# Mutating a minibinder against the lactose-specific IIa component

A lone histidine sits amid the helices of this binding site on the lactose-specific IIa component of the PTS system from Bacillota. The binder facing it is a 75-residue pair of helices.

Target sequence: MSLIAGAGDSKSDSMEAIIAAKKGDFQAARDFIEKASASMEKTHEIQTQLIRDEMTGNSRETTLLMVHAQDHLCSAQLLRDLAIEFTDLYELVMKGREKE

Starting binder: SRLERSLREAEELFPAAERRLARALRKRERRRRAGGTSAEDRAEDADIEAEIGHLRFLLSSLRLSMAFYERMLAQ

All structures and binding effects here are computed estimates that await experimental confirmation. Each round mutates the reference, the best design so far. Residues belong to the binder unless marked as the target's.

## Round 1: S to N at position 65

S65, in helix 2, hydrogen-bonds to target H44 and Q47. Does asparagine raise binding?

Prediction: It doesn't; it lowers it sharply. N65 keeps both bonds and adds target T48, but S61 and L64 lose backbone hydrogen bonds to the target. The larger side chain probably displaces its neighbours.

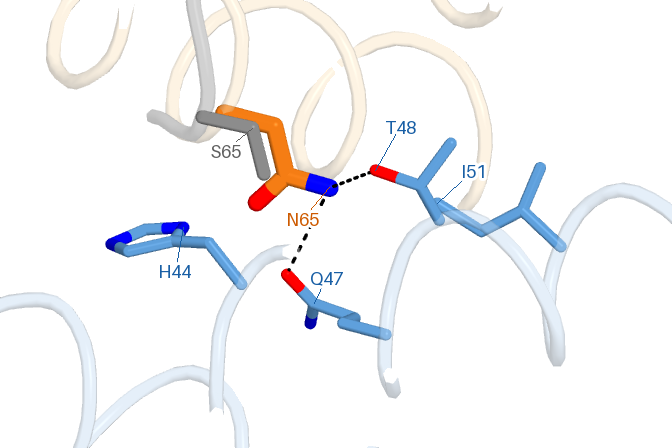
S to N at position 65, with the old side chain gray, the new one orange, and target H44, Q47 and T48 blue. These views use one predicted model apiece and draw its polar contacts as dashes; the text goes by what most predictions agree on, which may be fewer bonds.

## Round 2: S to G at position 61

S61 hydrogen-bonds to target Q47 and Q70. What effect is expected from glycine?

Prediction: It should enhance binding, and this becomes the reference. G61 makes little contact, but F57 gains a backbone bond to target Q70, and L58 meets target E54 and M55. Removing the side chain may let the helix settle closer.

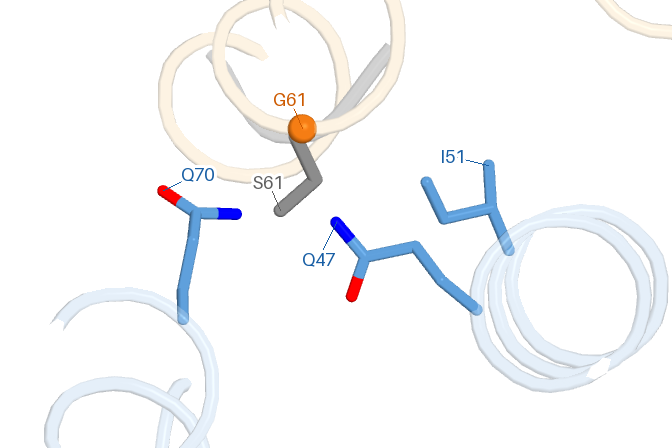
S to G at position 61, beside target Q47, I51 and Q70.

## Round 3: H to Y at position 54

H54 hydrogen-bonds to target E54, T62 and the backbone of E61. Is the tyrosine variant worth making for tighter binding?

Prediction: No, it probably binds far worse. Y54 bonds to target E54 and S59 but loses the bonds to target E61 and T62. Histidine's compact ring seems better matched to this loop.

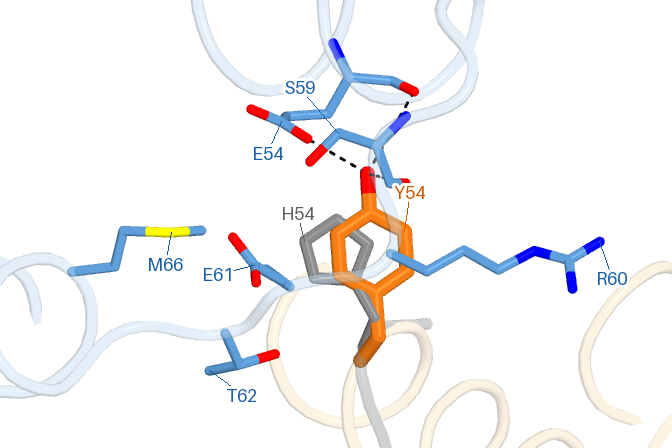
H to Y at position 54, with target E54 and S59 through T62.

## Round 4: A to L at position 10, L to E at position 13

In helix 1, A10 has no lasting contact, while L13 rests against target R52. Does binding go down with these mutations?

Prediction: No, it stays level. L10 reaches target T48 and E13 pairs with target R52, while Y69 loses packing against target H44. Gains and losses may cancel.

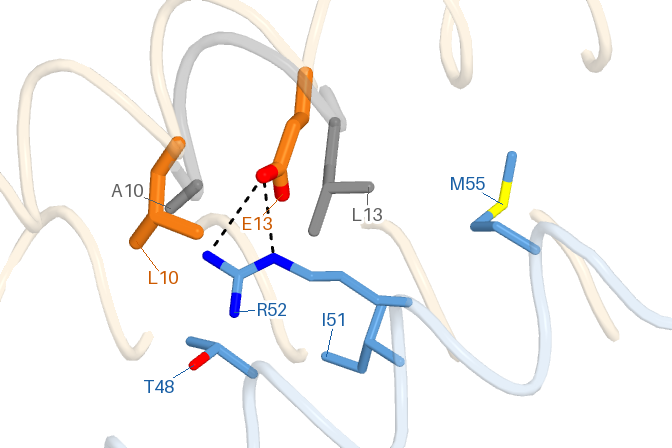
A to L at position 10 and L to E at position 13, near target T48 and R52.

## Round 5: E to Q at position 9

E9 forms a salt bridge with target R52. Is it true that glutamine would impair recognition?

Prediction: Not true; recognition stays steady. Q9 only grazes target T48 and R52, and G61 gains a backbone bond to target Q47. The bridge appears dispensable.

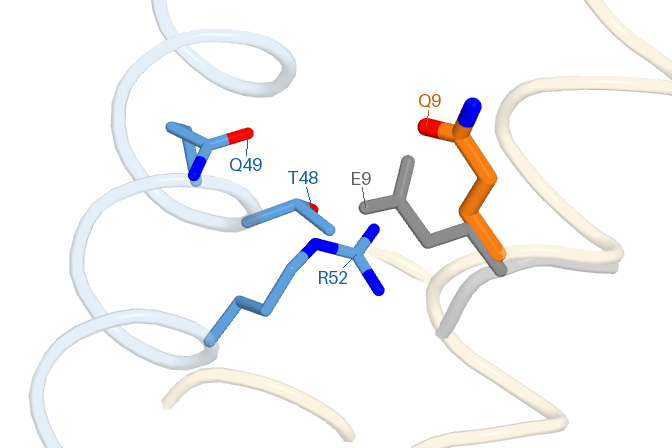
E to Q at position 9, near target T48 and R52.

## Round 6: A to F at position 16, L to I at position 58

A16 brushes target M55, and L58 lies against target I51, E54 and M55. Does the pair raise binding?

Prediction: It doesn't; it lowers it. Both new residues contact target M55, but I58 loses target I51 and E54. Branching near the backbone may fit poorly, though neither mutation is tested alone.

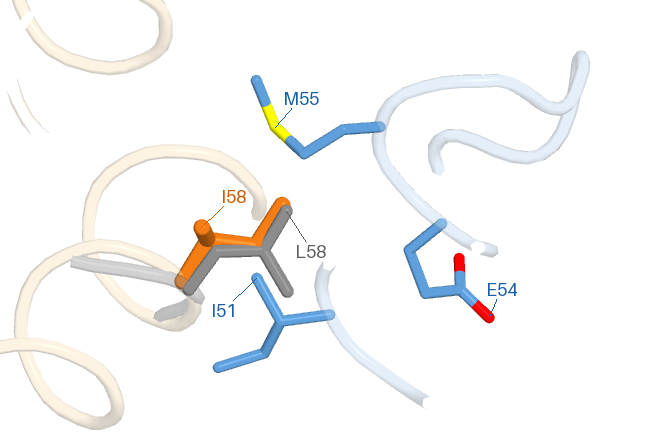
L to I at position 58, with target I51, E54 and M55.

## Round 7: L to F at position 55, L to Q at position 64

L55 skims target M55, while L64 nestles against target L73, C74 and Q77. What is the expected effect?

Prediction: Essentially none. F55 meets target M55 and R60. Q64 keeps target L73, touches target H44 and bonds to target Q47. New contacts may offset the lost leucine packing.

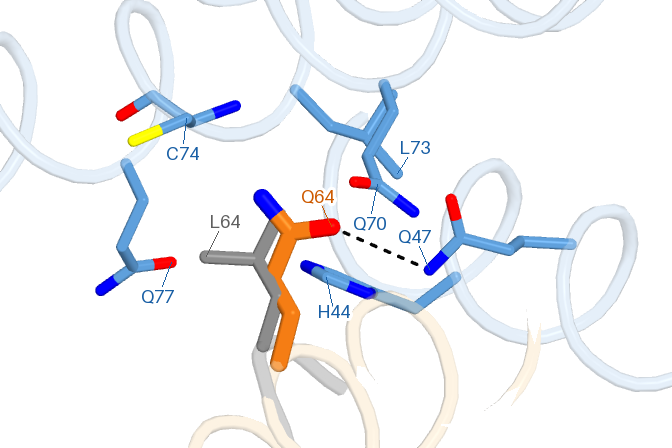
L to Q at position 64, among target H44, Q47, L73, C74 and Q77.

## Round 8: E to Q at position 51, M to E at position 72

E51 leans on target R60, and M72 on target S37. Is this variant worth synthesizing?

Prediction: Yes, it likely binds tighter, and both mutations enter the reference. Q51 hydrogen-bonds to target R60, while salt bridges join E72 to target R80 and D47 to target R60. Better pairing with these arginines plausibly helps, but either mutation could be responsible.

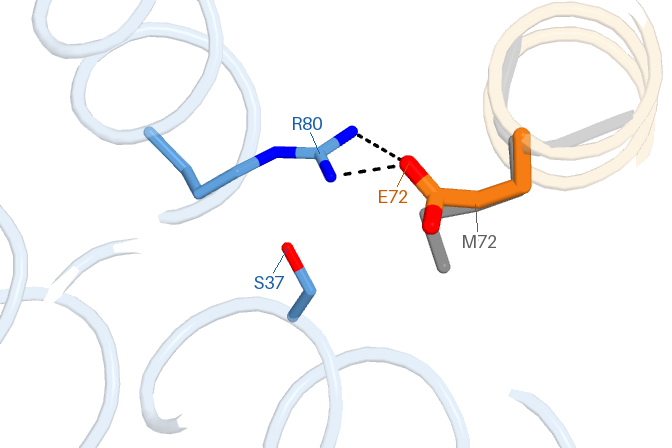
M to E at position 72, with target S37 and R80.

## Round 9: S to K at position 6

S6 scarcely reaches target E45. Does binding fall with lysine?

Prediction: No, it holds level. K6 bridges to target E41 and E45, but R2 switches from the latter to the former, and E9 loses its bridge. Charge pairs seem mostly reshuffled.

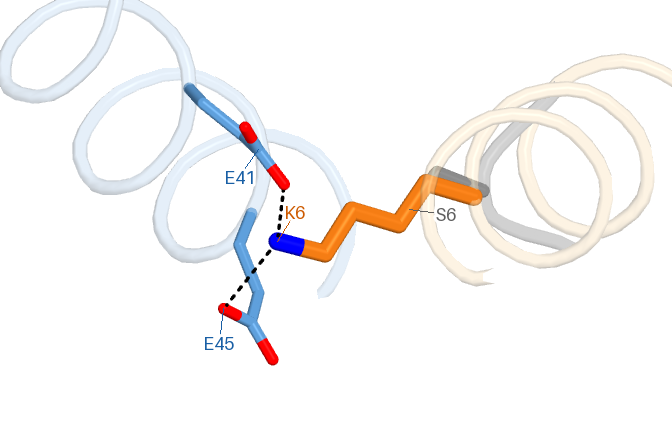
S to K at position 6, with target E41 and E45.

## Round 10: A to P at position 39

A39, in helix 2, has no stable target contact. Would proline impair recognition?

Prediction: No, recognition stays steady. P39 also sits clear of the target, probably explaining why a helix-breaking residue is tolerated.

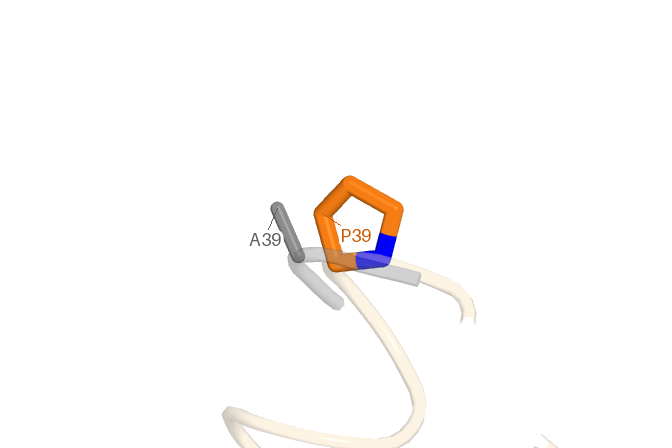
A to P at position 39, with no target residue close enough to draw.

## Round 11: Q to E at position 51, G to A at position 61

Q51 hydrogen-bonds to target R60, and G61's backbone to target Q47. Do these mutations raise binding?

Prediction: They don't; they lower it. A61 keeps its bond and presses on target Q47, while E51 and D47 lose target R60. The added methyl, the added charge or both may unsettle the helix.

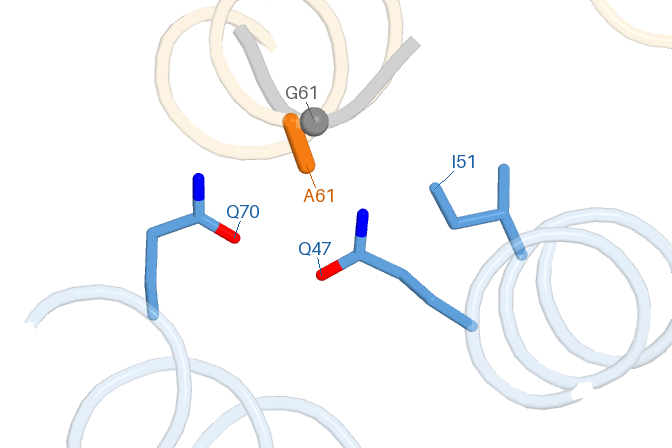
G to A at position 61, beside target Q47, I51 and Q70.

## Round 12: A to G at position 50

A50 only grazes target R60. What should glycine do to binding?

Prediction: No appreciable effect is expected. G50 has similarly faint contact, suggesting the methyl contributes little.

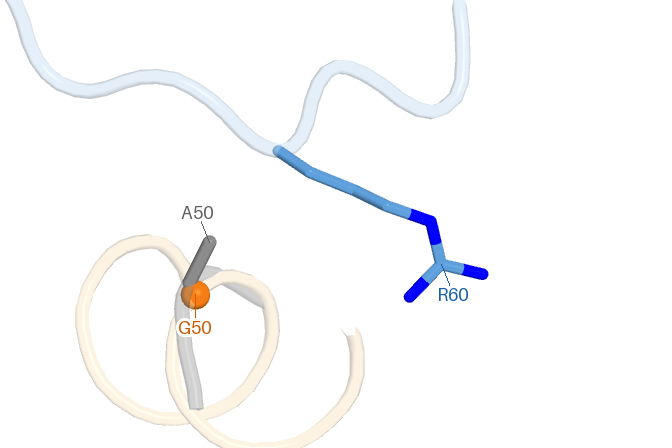
A to G at position 50, near target R60.

## Round 13: D to E at position 47

D47 forms a salt bridge with target R60. Is the glutamate variant worth making?

Prediction: No, it probably binds worse. E47 keeps the charge but holds no lasting contact, so the bridge apparently depends on side-chain length.

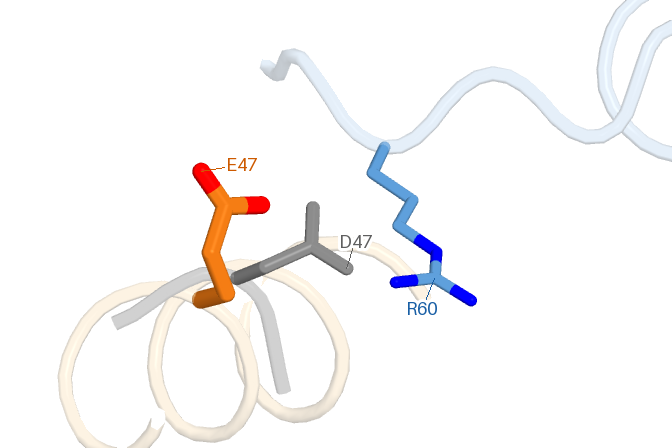
D to E at position 47, near target R60.

## Round 14: F to M at position 57

F57 covers target T62, M66, V67 and Q70. Does binding go down with methionine?

Prediction: Yes, steeply. M57 packs against only target M66 and V67, and D47 and Q51 lose packing with target R60. A flexible chain probably cannot anchor this region as the broad ring does.

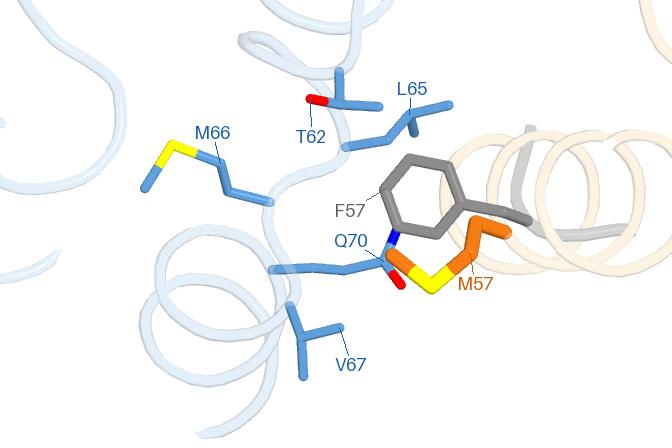
F to M at position 57, with target T62, M66, V67 and Q70.

## Round 15: R to M at position 20

R20, in helix 1, touches target M55 and bonds to its backbone. Is it true that methionine would impair recognition?

Prediction: Not true; recognition improves, making this the reference. M20 keeps the packing without the bond, L13 joins it at target M55, and A50 and H54 gain loop contacts. Nonpolar surroundings likely suit the target's methionine.

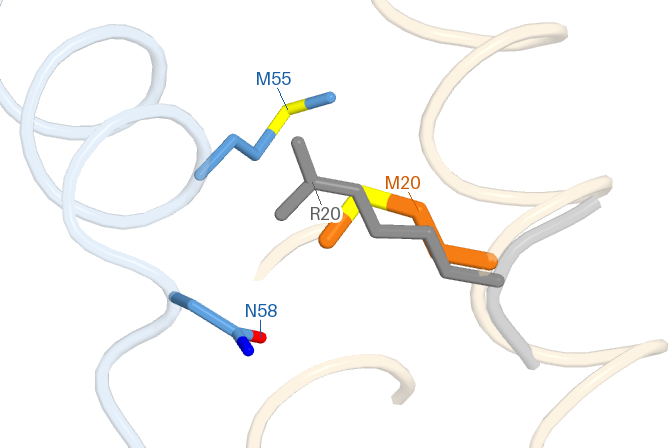
R to M at position 20, with target M55 and N58.

## Round 16: A to S at position 50

A50 now rests against target R60. Does serine raise binding?

Prediction: It doesn't; binding is flat. S50 merely brushes that arginine, and S65 loses its bond to target Q47. Small residues seem interchangeable at position 50.

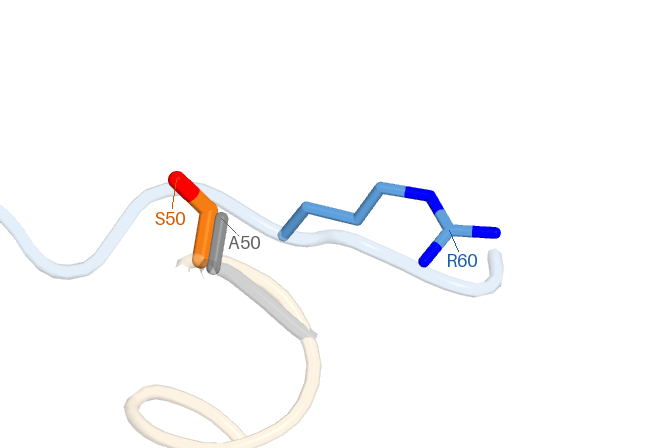
A to S at position 50, near target R60.

## Round 17: S to H at position 65, E to W at position 72

S65 bonds to target H44 and Q47, and E72 pairs with target R80. What is the expected effect?

Prediction: Binding should diminish greatly. H65 bonds to target T48 instead, and W72 trades the bridge for contact with target S37 and E41. Crowding at 65 would agree with round 1, although tryptophan may contribute.

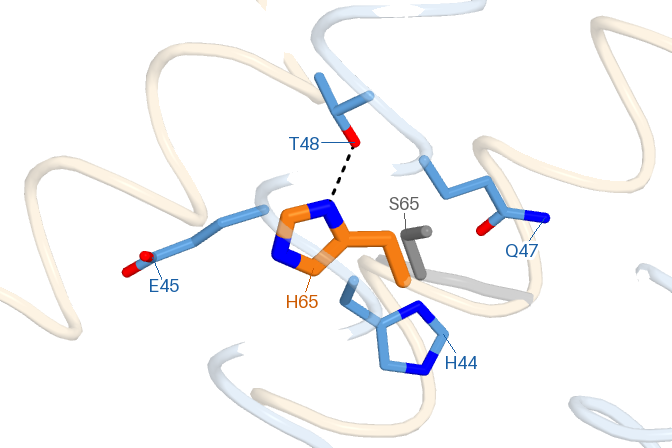
S to H at position 65, with target H44, Q47 and T48.

## Round 18: A to Y at position 50

A50 sits against target R60. Is the tyrosine variant worth synthesizing?

Prediction: No, it probably binds much worse. Y50 bonds to the backbone of target R60 and T62, but D47 and H54 lose loop contacts. The bulky ring seems to disrupt a better arrangement.

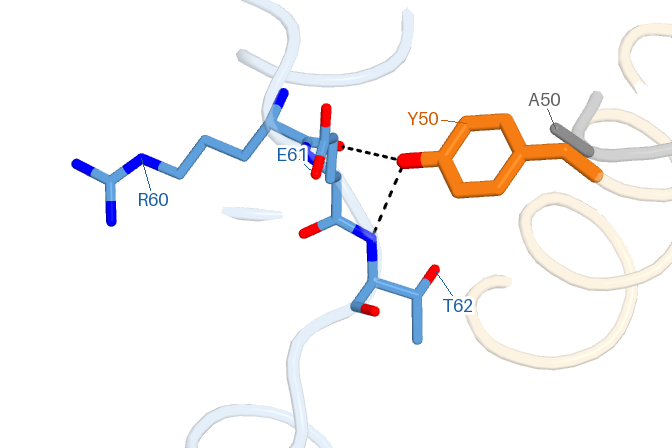
A to Y at position 50, with target R60, E61 and T62.

## What this target wants

The best design is the round 15 reference, predicted to bind far better than the start. It carries S to G at position 61, E to Q at position 51, M to E at position 72 and R to M at position 20.

Final binder: SRLERSLREAEELFPAAERMLARALRKRERRRRAGGTSAEDRAEDADIEAQIGHLRFLLSGLRLSMAFYERELAQ

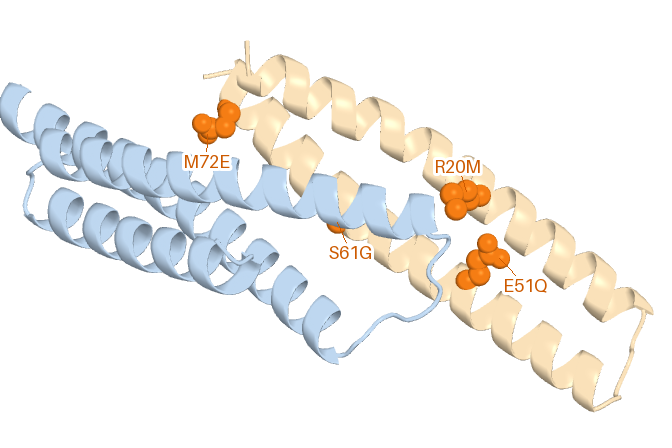
The final complex, with the target pale blue, the binder pale orange and the changed side chains as orange spheres.

The predictions favor a closely seated helix 2, with glycine at 61 and a small hydrogen-bonding serine at 65 facing target Q47 and H44. They favor histidine at 54 against the target's loop, phenylalanine at 57 over target M66 and V67, and probably leucine at 58. L62, L64 and F68 extend the modelled packing, though none is tested alone.

Around this core, they favor a short aspartate at 47 for target R60, nonpolar methionine at 20 for target M55, and Q51 with E72 as a pair. They argue against bulk at 50 and 65, a larger ring at 54, losing the ring at 57 and lengthening the acid at 47. Extra salt bridges from helix 1 bring no predicted gain.